Side-chain preferences of a minibinder against inosine/xanthosine triphosphatase

The target is inosine/xanthosine triphosphatase, an enzyme that hydrolyzes noncanonical purine nucleotides. The site spans helices, strands and loops, with hydrophobic surface beside polar and charged residues. The binder is a helical minibinder of 93 residues.

Target sequence: MIVIVASNNPVKIAAVRTAFLACMSGPPCEVRGTYADSGVSDQPISDDETREGARNRAMDAKRREPDADYWVGLEGGIATIDDSLQAFAWMAVCDPHGRIGMARSATLPLPPAIKDLVDGGMELGDANDRVFKTVNSKQGGGAFGLLTDGRYTREGIYAQTVALALVPLLHPLFESRHSL

Starting binder sequence: NEYTGGGEDSPVGKRRAARVKEISMRILVLWVKAMDTDLLEERKRYVRKMEGFIEILKKYKAHPNLPEILDVTNGMLAVVQKMEREDEAKAAQ

A model of the two together, with the target as the first chain:
């Protein structure tokens, strides 16, 4: 079984590999990356934009690598939700029949200082000192790792989300009355 | 026009504020992505897009906080440009 990830980022490839190993029965998966275009900008600022970016990346990977079994798109985004700036990712998994399973990650609240930057900037100097010094002193794990003191990693959250995106493709309760 | 016209509370001024907010959000997303990638070519692409959006921000001269916004977004850019230079130096070894 061949799974194409619409990214060459090793963290995204590892997350997809983990999810497919957990959810798929049968022969081992070969999971590899490819370049893919989202069809939206690389800077989605809404939930809908991020979702469509993930879908478009999966479909572009399918166009580039049609001789595979699954294609996975991942799009990270930031949006304002209930007066809070939240980071998250959408996953799209395309199966051999053209069905797409989709899921969104848990959202991560971002510090108020980052929201102040976006809102046009009361206390911008203060926000810069608090946020950028902290972010510059850490590497790996992304914002999830930093803000949760290592309890969650970007890779772990992504793997969980890919597994959820597979549910509509694998679970018998989601089967259509007609073959696709 | 949305770059130079109207007071803060005018319809043009409100559209300007919304556009500057949107562009700042796009820069923030690119910044996070540039920090999160392990791939030099991806980081270069995100950095280039950040530069483009900062050039667009510079046009909004009537925005009351533009100097501060540019200071912060240029600081964000400098962080990921340093990462890019470090990647390039490592690749040249």
């Amino acid at each position: 079984m061949i799974v194409i990830v619409a990214s060459n980022n090793p963290v995204k490839i590892a997350a997809v590999r983990t999810a497919f190993l957990a959810c798929m029965s049968g022969p081992p998966c070969e999971v590899r990356g490819t370049y893919a275009d989202s069809g939206v900008s690389d800077q989605p600022i809404s939930d809908d934009e991020t979702r469509e970016g993930a879908r478009n990346r999966a479909m572009d990977a399918k166009r580039r690598e049609p001789d595979a079994d699954y294609w996975v798109g991942l799009e990270g985004g930031i949006a304002t939700i209930d007066d809070s700036l939240q980071a998250f990712a959408w996953m799209a998994v395309c199966d051999p029949h053209g069905r797409i399973g989709m899921a969104r990650s848990a959202t991560l609240p971002l510090p108020p200082a980052i929201k102040d930057l976006v809102d046009g900037g009361m206390e911008l100097g203060d926000a810069n000192d608090r946020v950028f010094k902290t972010v510059n002193s850490k590497q790996g794990g992304g914002a999830f790792g930093l803000l949760t003191d290592g309890r969650y990693t970007r890779e772990g959250i992504y793997a969980q989300t890919v597994a959820l995106a597979l549910v509509p493709l694998l679970h018998p309760l989601f089967e259509s009355r007609h073959s696709l | 026009n949305e770059y130079t016209g109207g007071g803060e509370d005018s319809p043009v001024g409100k559209r300007r504020a919304a556009r500057v907010k949107e562009i700042s959000m796009r820069i923030l997303v690119l910044w996070v992505k540039a920090m999160d990638t392990d791939l030099l070519e991806e980081r270069k692409r995100y950095v280039r897009k950040m530069e483009g959006f900062i050039e667009i921000l510079k046009k909004y001269k009537a925005h009351p906080n533009l100097p501060e916004i540019l200071d912060v977004t240029n600081g964000m850019l400098a962080v990921v440009q340093k990462m890019e230079r470090e990647d390039e130096a490592k690749a040249a070894q």

All structures and binding effects here are computed predictions, not experimental findings. Each variant is compared with the reference, meaning the best design so far, initially the starting binder. Mutations are always in the binder, and target residues are identified as such.

With tyrosine in place of Glu22, binding should weaken. The glutamate, in helix 1, rests against target Ile45. The variant cannot be placed reliably on the target, so what the ring does there is unknown.

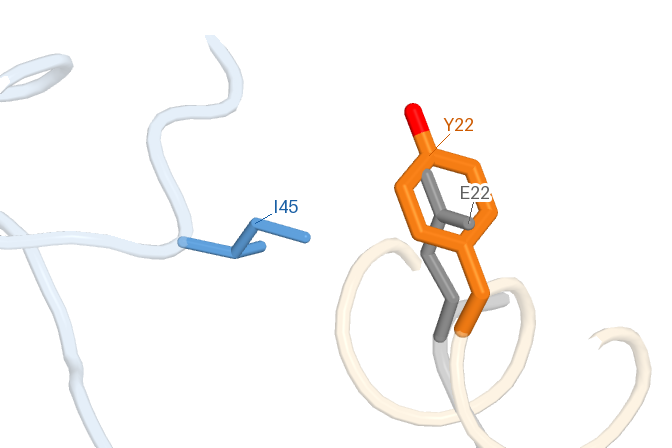
Tyrosine (orange) in place of Glu22 (gray), with target Ile45 in blue. Each close-up shows one of several predicted models, with close polar atoms joined by dashes; the text goes by what most predictions agree on, which may be fewer bonds.

The variant with leucine in place of Thr37 is predicted to lose affinity. This threonine, in the loop after helix 1, only grazes target Asn9. No dependable bound arrangement emerges for leucine, leaving the loss unexplained.

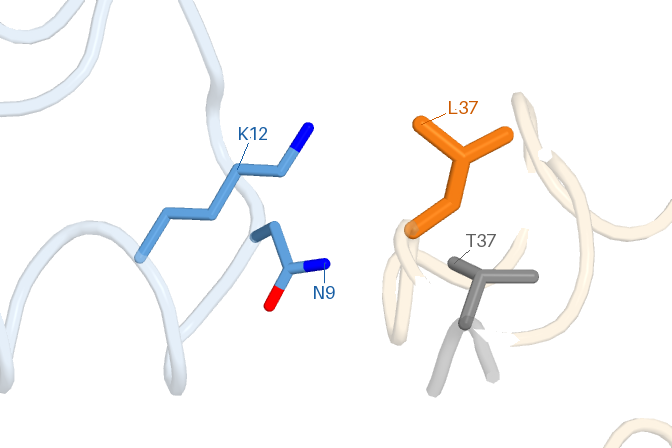
Leucine in place of Thr37, near target Asn9 and Lys12.

With glutamine in place of Val29 and phenylalanine in place of Asp38, the modelled hold on the target is far looser. Val29, in helix 1, nestles against target Gln43, Pro44 and Ile78, while loop residue Asp38 just skims target Asn9, Pro10 and Val11. A longer, polar side chain may fit the valine's niche poorly, but the variant's placement is uncertain and either mutation could be responsible.

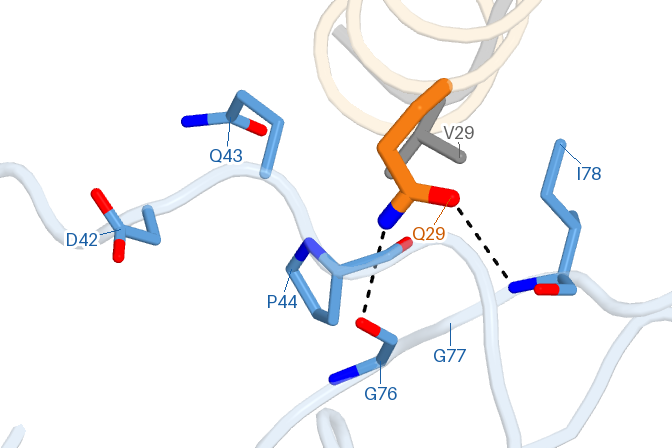
Glutamine in place of Val29, among target Gln43, Pro44 and Ile78.

With valine in place of Leu28, the complex is expected to form more readily. Both side chains reach target Ile78 and Ile114 from helix 1. Elsewhere, binder Ser24 and Trp31 gain contact with target Val118 and Ile114 respectively, and binder Asp36 hydrogen-bonds to the backbone of target Ala143, though contacts with target Leu85 and Asp42 are trimmed. The shorter side chain may let the helix settle better. This variant becomes the reference.

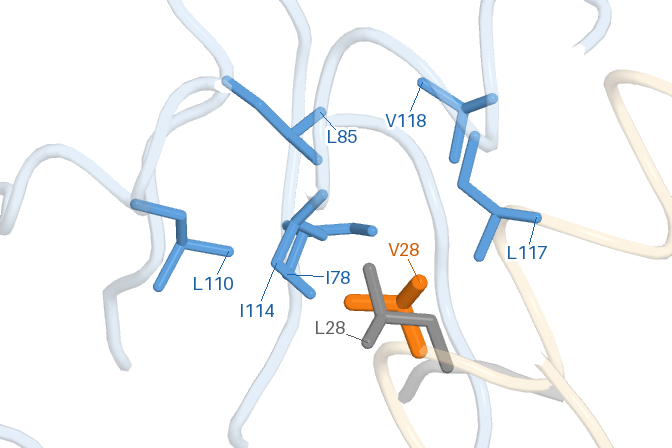
Valine in place of Leu28, facing target Ile78 and Ile114.

On this prediction, tyrosine in place of Ile69 would weaken binding. The isoleucine, in helix 3, touches target Leu117 and Gly120. Tyrosine hydrogen-bonds to both backbones and also reaches target Leu124, yet binder Ser24, Val29 and His63 lose contacts. The ring's local gains may come at the expense of the wider fit.

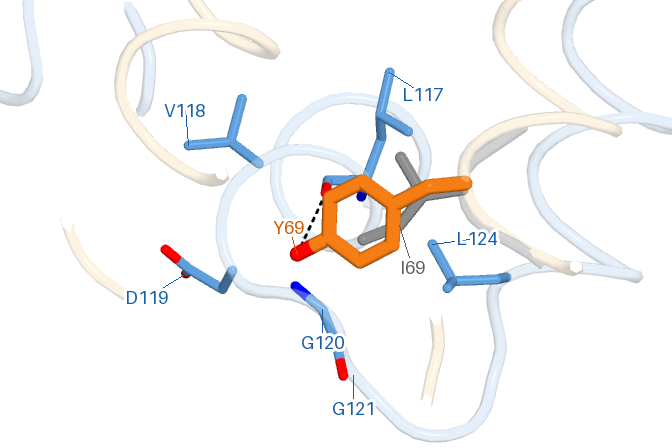
Tyrosine in place of Ile69, beside target Leu117, Gly120 and Leu124.

Putting arginine in place of Glu22 costs predicted affinity. Arginine still meets target Ile45, but binder Val29, Asn65 and Ile69 slip away from target Pro44, Gly121 and Gly120 respectively. Like tyrosine, it adds bulk and removes a negative charge, and either change could matter.

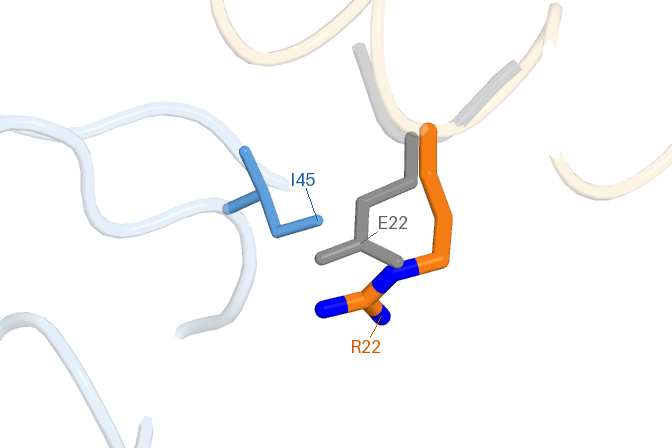
Arginine in place of Glu22, next to target Ile45.

When lysine goes in place of Met25, binding should weaken greatly. The methionine extends from helix 1 to target Ile45, Ile78 and Val118. Lysine retains only the last of these, the binder shifts, and its Lys21 loses a salt bridge to target Asp119. This greasy patch probably offers too little to repay stripping water from a charged amine.

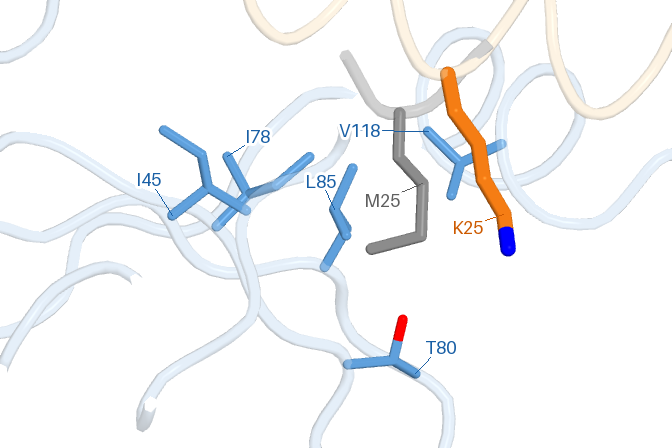
Lysine in place of Met25, among target Ile45, Ile78 and Val118.

A variant with alanine in place of both Met25 and Val29 is expected to lose affinity. Ala25 no longer reaches target Ile78, and Ala29 gives up target Pro44 and Gly77. Nearby binder residues Lys21, Glu22 and Ser24 shed contacts too. For this pair, being nonpolar seems insufficient without the volume to fill the surface.

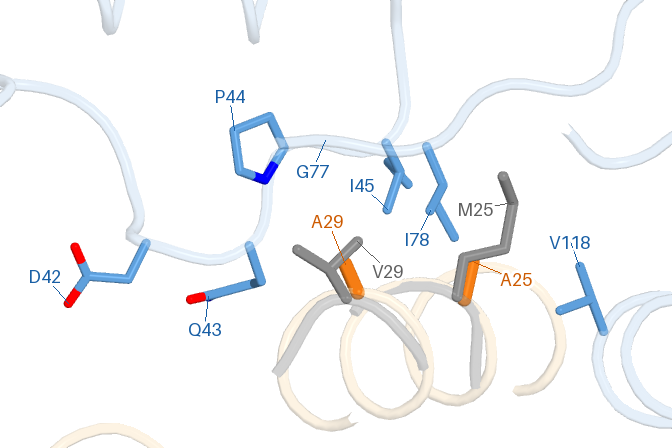
Alanine in place of Met25 and Val29, with target Pro44, Ile45, Gly77 and Ile78.

With phenylalanine in place of Met35, the computed hold is about as firm as that of the reference. Methionine, late in helix 1, touches target Val135, and the ring adds target Gly142, Ala143 and Leu146. Binder Trp31 meanwhile parts from target Ile114, which may offset the gain. Met35 stays.

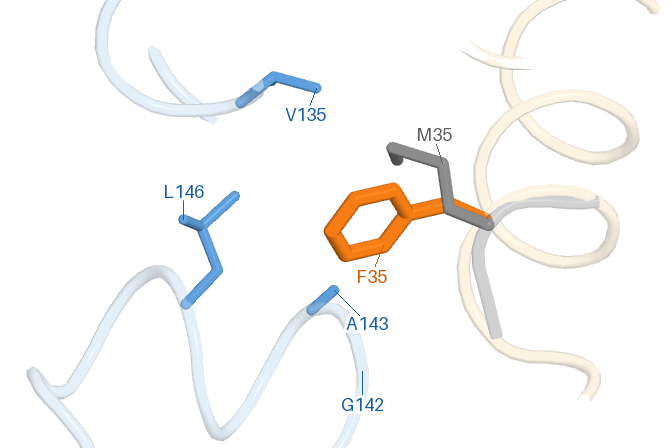
Phenylalanine in place of Met35, by target Val135, Gly142, Ala143 and Leu146.

With glutamine in place of Asp38, the complex should form about as readily. Either residue only brushes target Asn9, Val11 and Arg154, so the charge appears to matter little in this setting. The reference is unchanged.

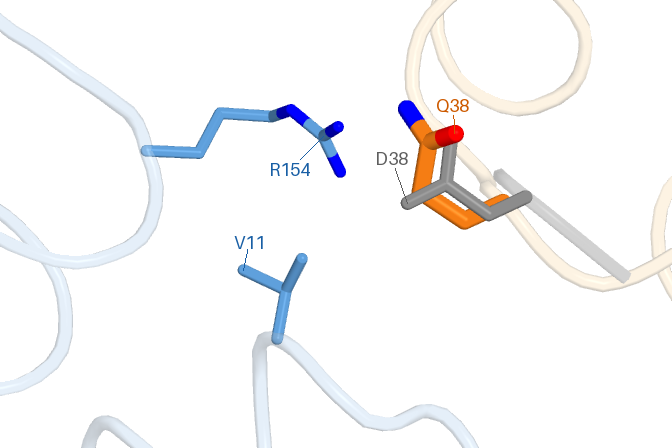
Glutamine in place of Asp38, near target Val11 and Arg154.

Lysine in place of Glu68 together with phenylalanine in place of Val72 would, as modelled, make binding far stronger. Both sit in helix 3. The glutamate hardly reaches target Leu124, whereas lysine lies against it and hydrogen-bonds to the backbone of target Met122. Phenylalanine keeps the valine's contacts with target Leu117 and Leu124 and spreads onto target Ala113, Ile114, Asn128 and Phe132. A broad ring plausibly suits this largely hydrophobic surface, although the gain belongs to the pair. Binder Lys21 loses its salt bridge to target Asp119, but both mutations are carried forward.

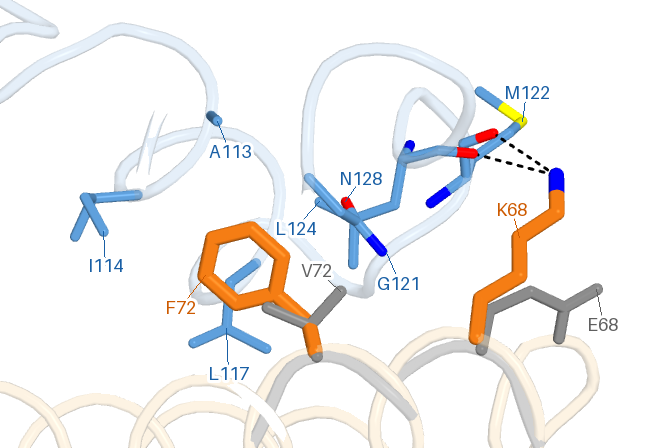
Lysine in place of Glu68 and phenylalanine in place of Val72, with target Ile114, Leu117, Met122 and Leu124.

With methionine in place of Phe72 and glutamate in place of Gly75, predicted affinity is lost. Methionine covers much of the same surface but misses target Asn128, and binder Lys68 loses its hydrogen bond to target Met122. Glu75, also in helix 3, leans on target Phe132, which glycine scarcely meets, but brings its charge near target Asp129. Repulsion and loss of the ring may both contribute.

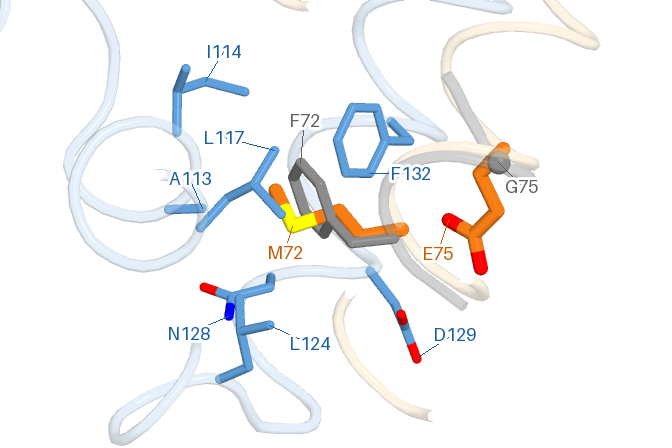
Methionine in place of Phe72 and glutamate in place of Gly75, near target Asn128, Asp129 and Phe132.

With leucine in place of Val32 and histidine in place of Asn65, binding should strengthen. In helix 1, the valine makes only glancing contact with target Ala143, while the longer leucine finds a hydrophobic partner in target Leu110. In the loop before helix 3, histidine stays against target Gly121 and Met122 but lacks the asparagine's hydrogen bond to the backbone of target Gly120. The new nonpolar contact may help, though neither mutation is tested alone. Both join the reference.

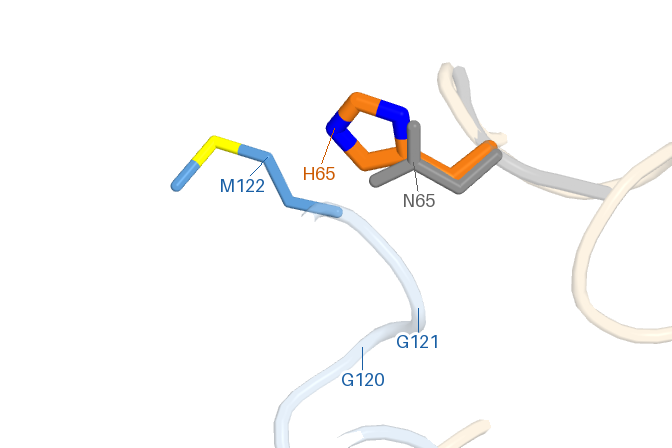
Histidine in place of Asn65, alongside target Gly120, Gly121 and Met122.

The variant with methionine in place of Lys33 and arginine in place of Met76 is predicted to lose a great deal of affinity. Despite the nearby positive charge of target Arg57, Lys33 in helix 1 forms a salt bridge with target Glu75 and hydrogen bonds to the backbones of target Asp42 and Gly76. Methionine cannot supply these and merely touches that glycine. In helix 3, Arg76 trades contact with target Phe132 for a hydrogen bond to target Asn136. A polar anchor and a hydrophobic contact thus disappear together.

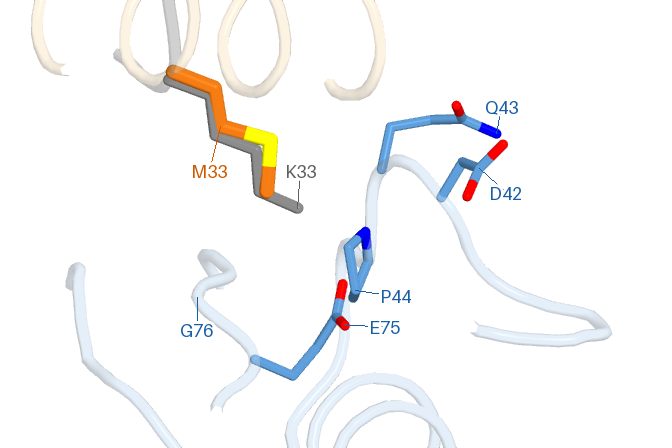
Methionine in place of Lys33, among target Asp42, Glu75 and Gly76.

With leucine in place of Arg45, the modelled hold is neither appreciably firmer nor looser. The salt bridge from this helix 2 position to target Asp42 disappears, but binder Lys49 now lies against that aspartate and may compensate. The reference keeps Arg45.

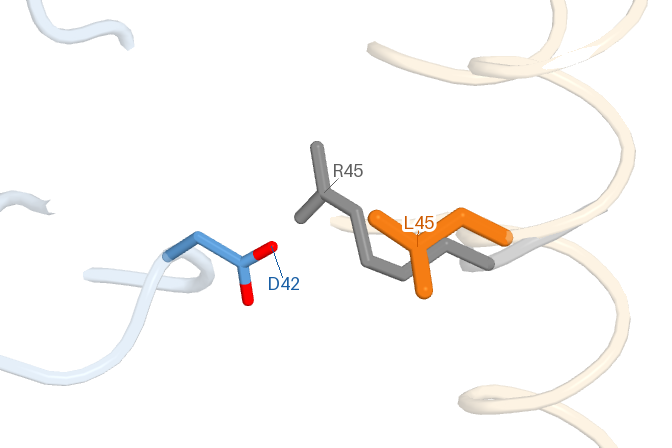
Leucine in place of Arg45, opposite target Asp42.

Given alanine in place of Leu30 and glutamate in place of Asp36, both in helix 1, the complex is expected to form about as readily. Alanine still touches target Gln43. Glutamate preserves the contacts with target Arg154 and exchanges a hydrogen bond to the backbone of target Ala143 for one to target Tyr158. This looks like an even trade, despite some lost packing elsewhere, and neither mutation is kept.

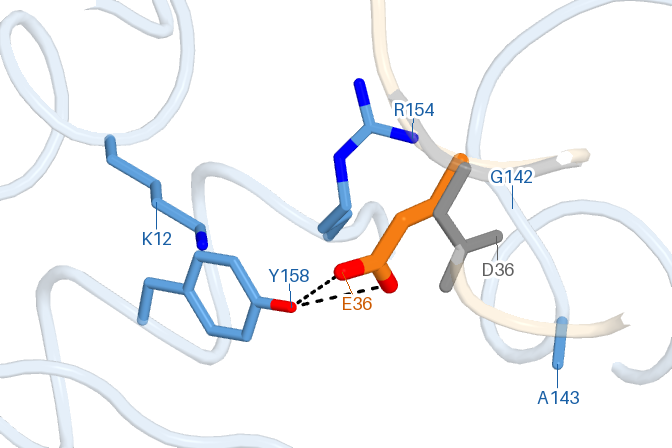
Glutamate in place of Asp36, with target Ala143, Arg154 and Tyr158.

Glutamate in place of Asp38 plus tyrosine in place of Phe53 would leave predicted binding much the same. In the current reference Asp38 forms a salt bridge with target Arg154, which glutamate forfeits. Tyr53, in helix 2, keeps the ring against target Gln43 and adds a hydrogen bond to it. The effects may cancel or both be small, and the reference stands.

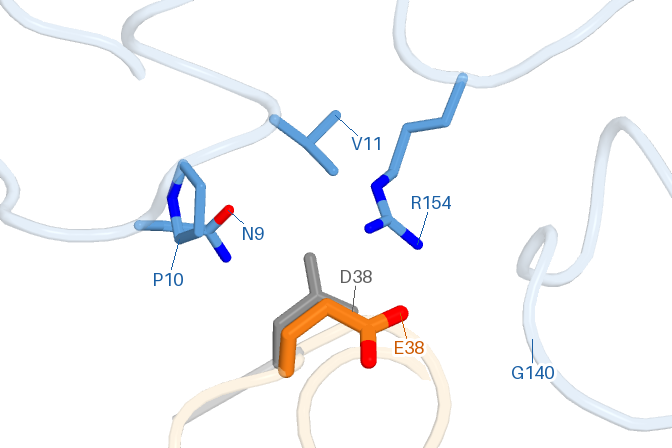
Glutamate in place of Asp38, near target Asn9 and Arg154.

With glutamate in place of Leu30 and alanine in place of Arg45, computed affinity falls sharply. Glu30 adds a hydrogen bond to the leucine's partner, target Gln43, but Ala45 has no lasting target contact, and binder Val29, Trp31 and Lys33 all lose interactions. Since leucine at position 45 is tolerated, the missing salt bridge alone is an unlikely cause. Adding an acid near target Asp42 while removing a positive charge is a more plausible one.

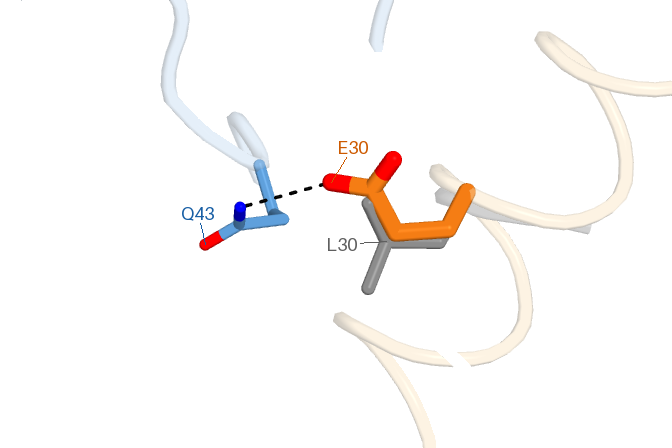
Glutamate in place of Leu30, beside target Gln43.

The best design overall carries Val28, Leu32, His65, Lys68 and Phe72. It is predicted to bind far better than the starting binder, and its interface is modelled with confidence.

Final binder sequence: NEYTGGGEDSPVGKRRAARVKEISMRIVVLWLKAMDTDLLEERKRYVRKMEGFIEILKKYKAHPHLPKILDFTNGMLAVVQKMEREDEAKAAQ

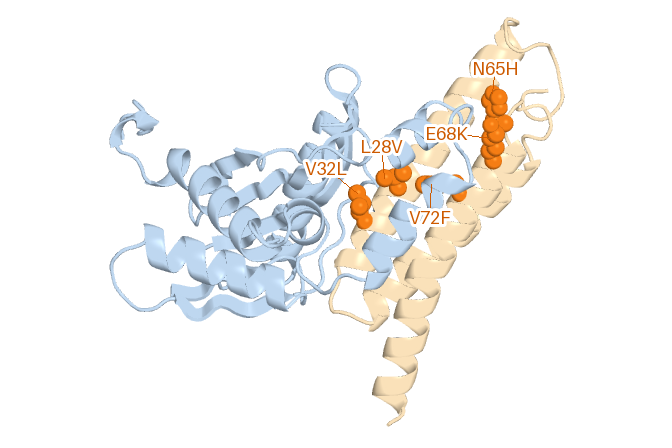
The final complex, with the target pale blue, the binder pale orange and side chains that differ from the start as orange spheres.

The predictions favor a binder whose helix 1 presents a carefully sized nonpolar face: Met25 and Val29 around target Ile78, a compact valine at 28 and, in combination with His65, leucine at 32. The favored design surrounds this face with salt bridges, from binder Lys21, Arg26 and Lys33 to target Asp119, Glu49 and Glu75 respectively. On helix 3, the preference is for Phe72 paired with Lys68, covering the surface around target Leu117 and Leu124, with Ile69 and Met76 retained.

Binder positions 35, 36, 38 and 53 appear to allow some variation. The models disfavor lysine at 25, shrinking 25 and 29 together, tyrosine or arginine at 22, leucine at 37 and tyrosine at 69. Paired mutations also suggest keeping new acids away from target Asp42 and Asp129. Extra hydrogen bonds seem to bring little predicted benefit when they disturb the surrounding fit.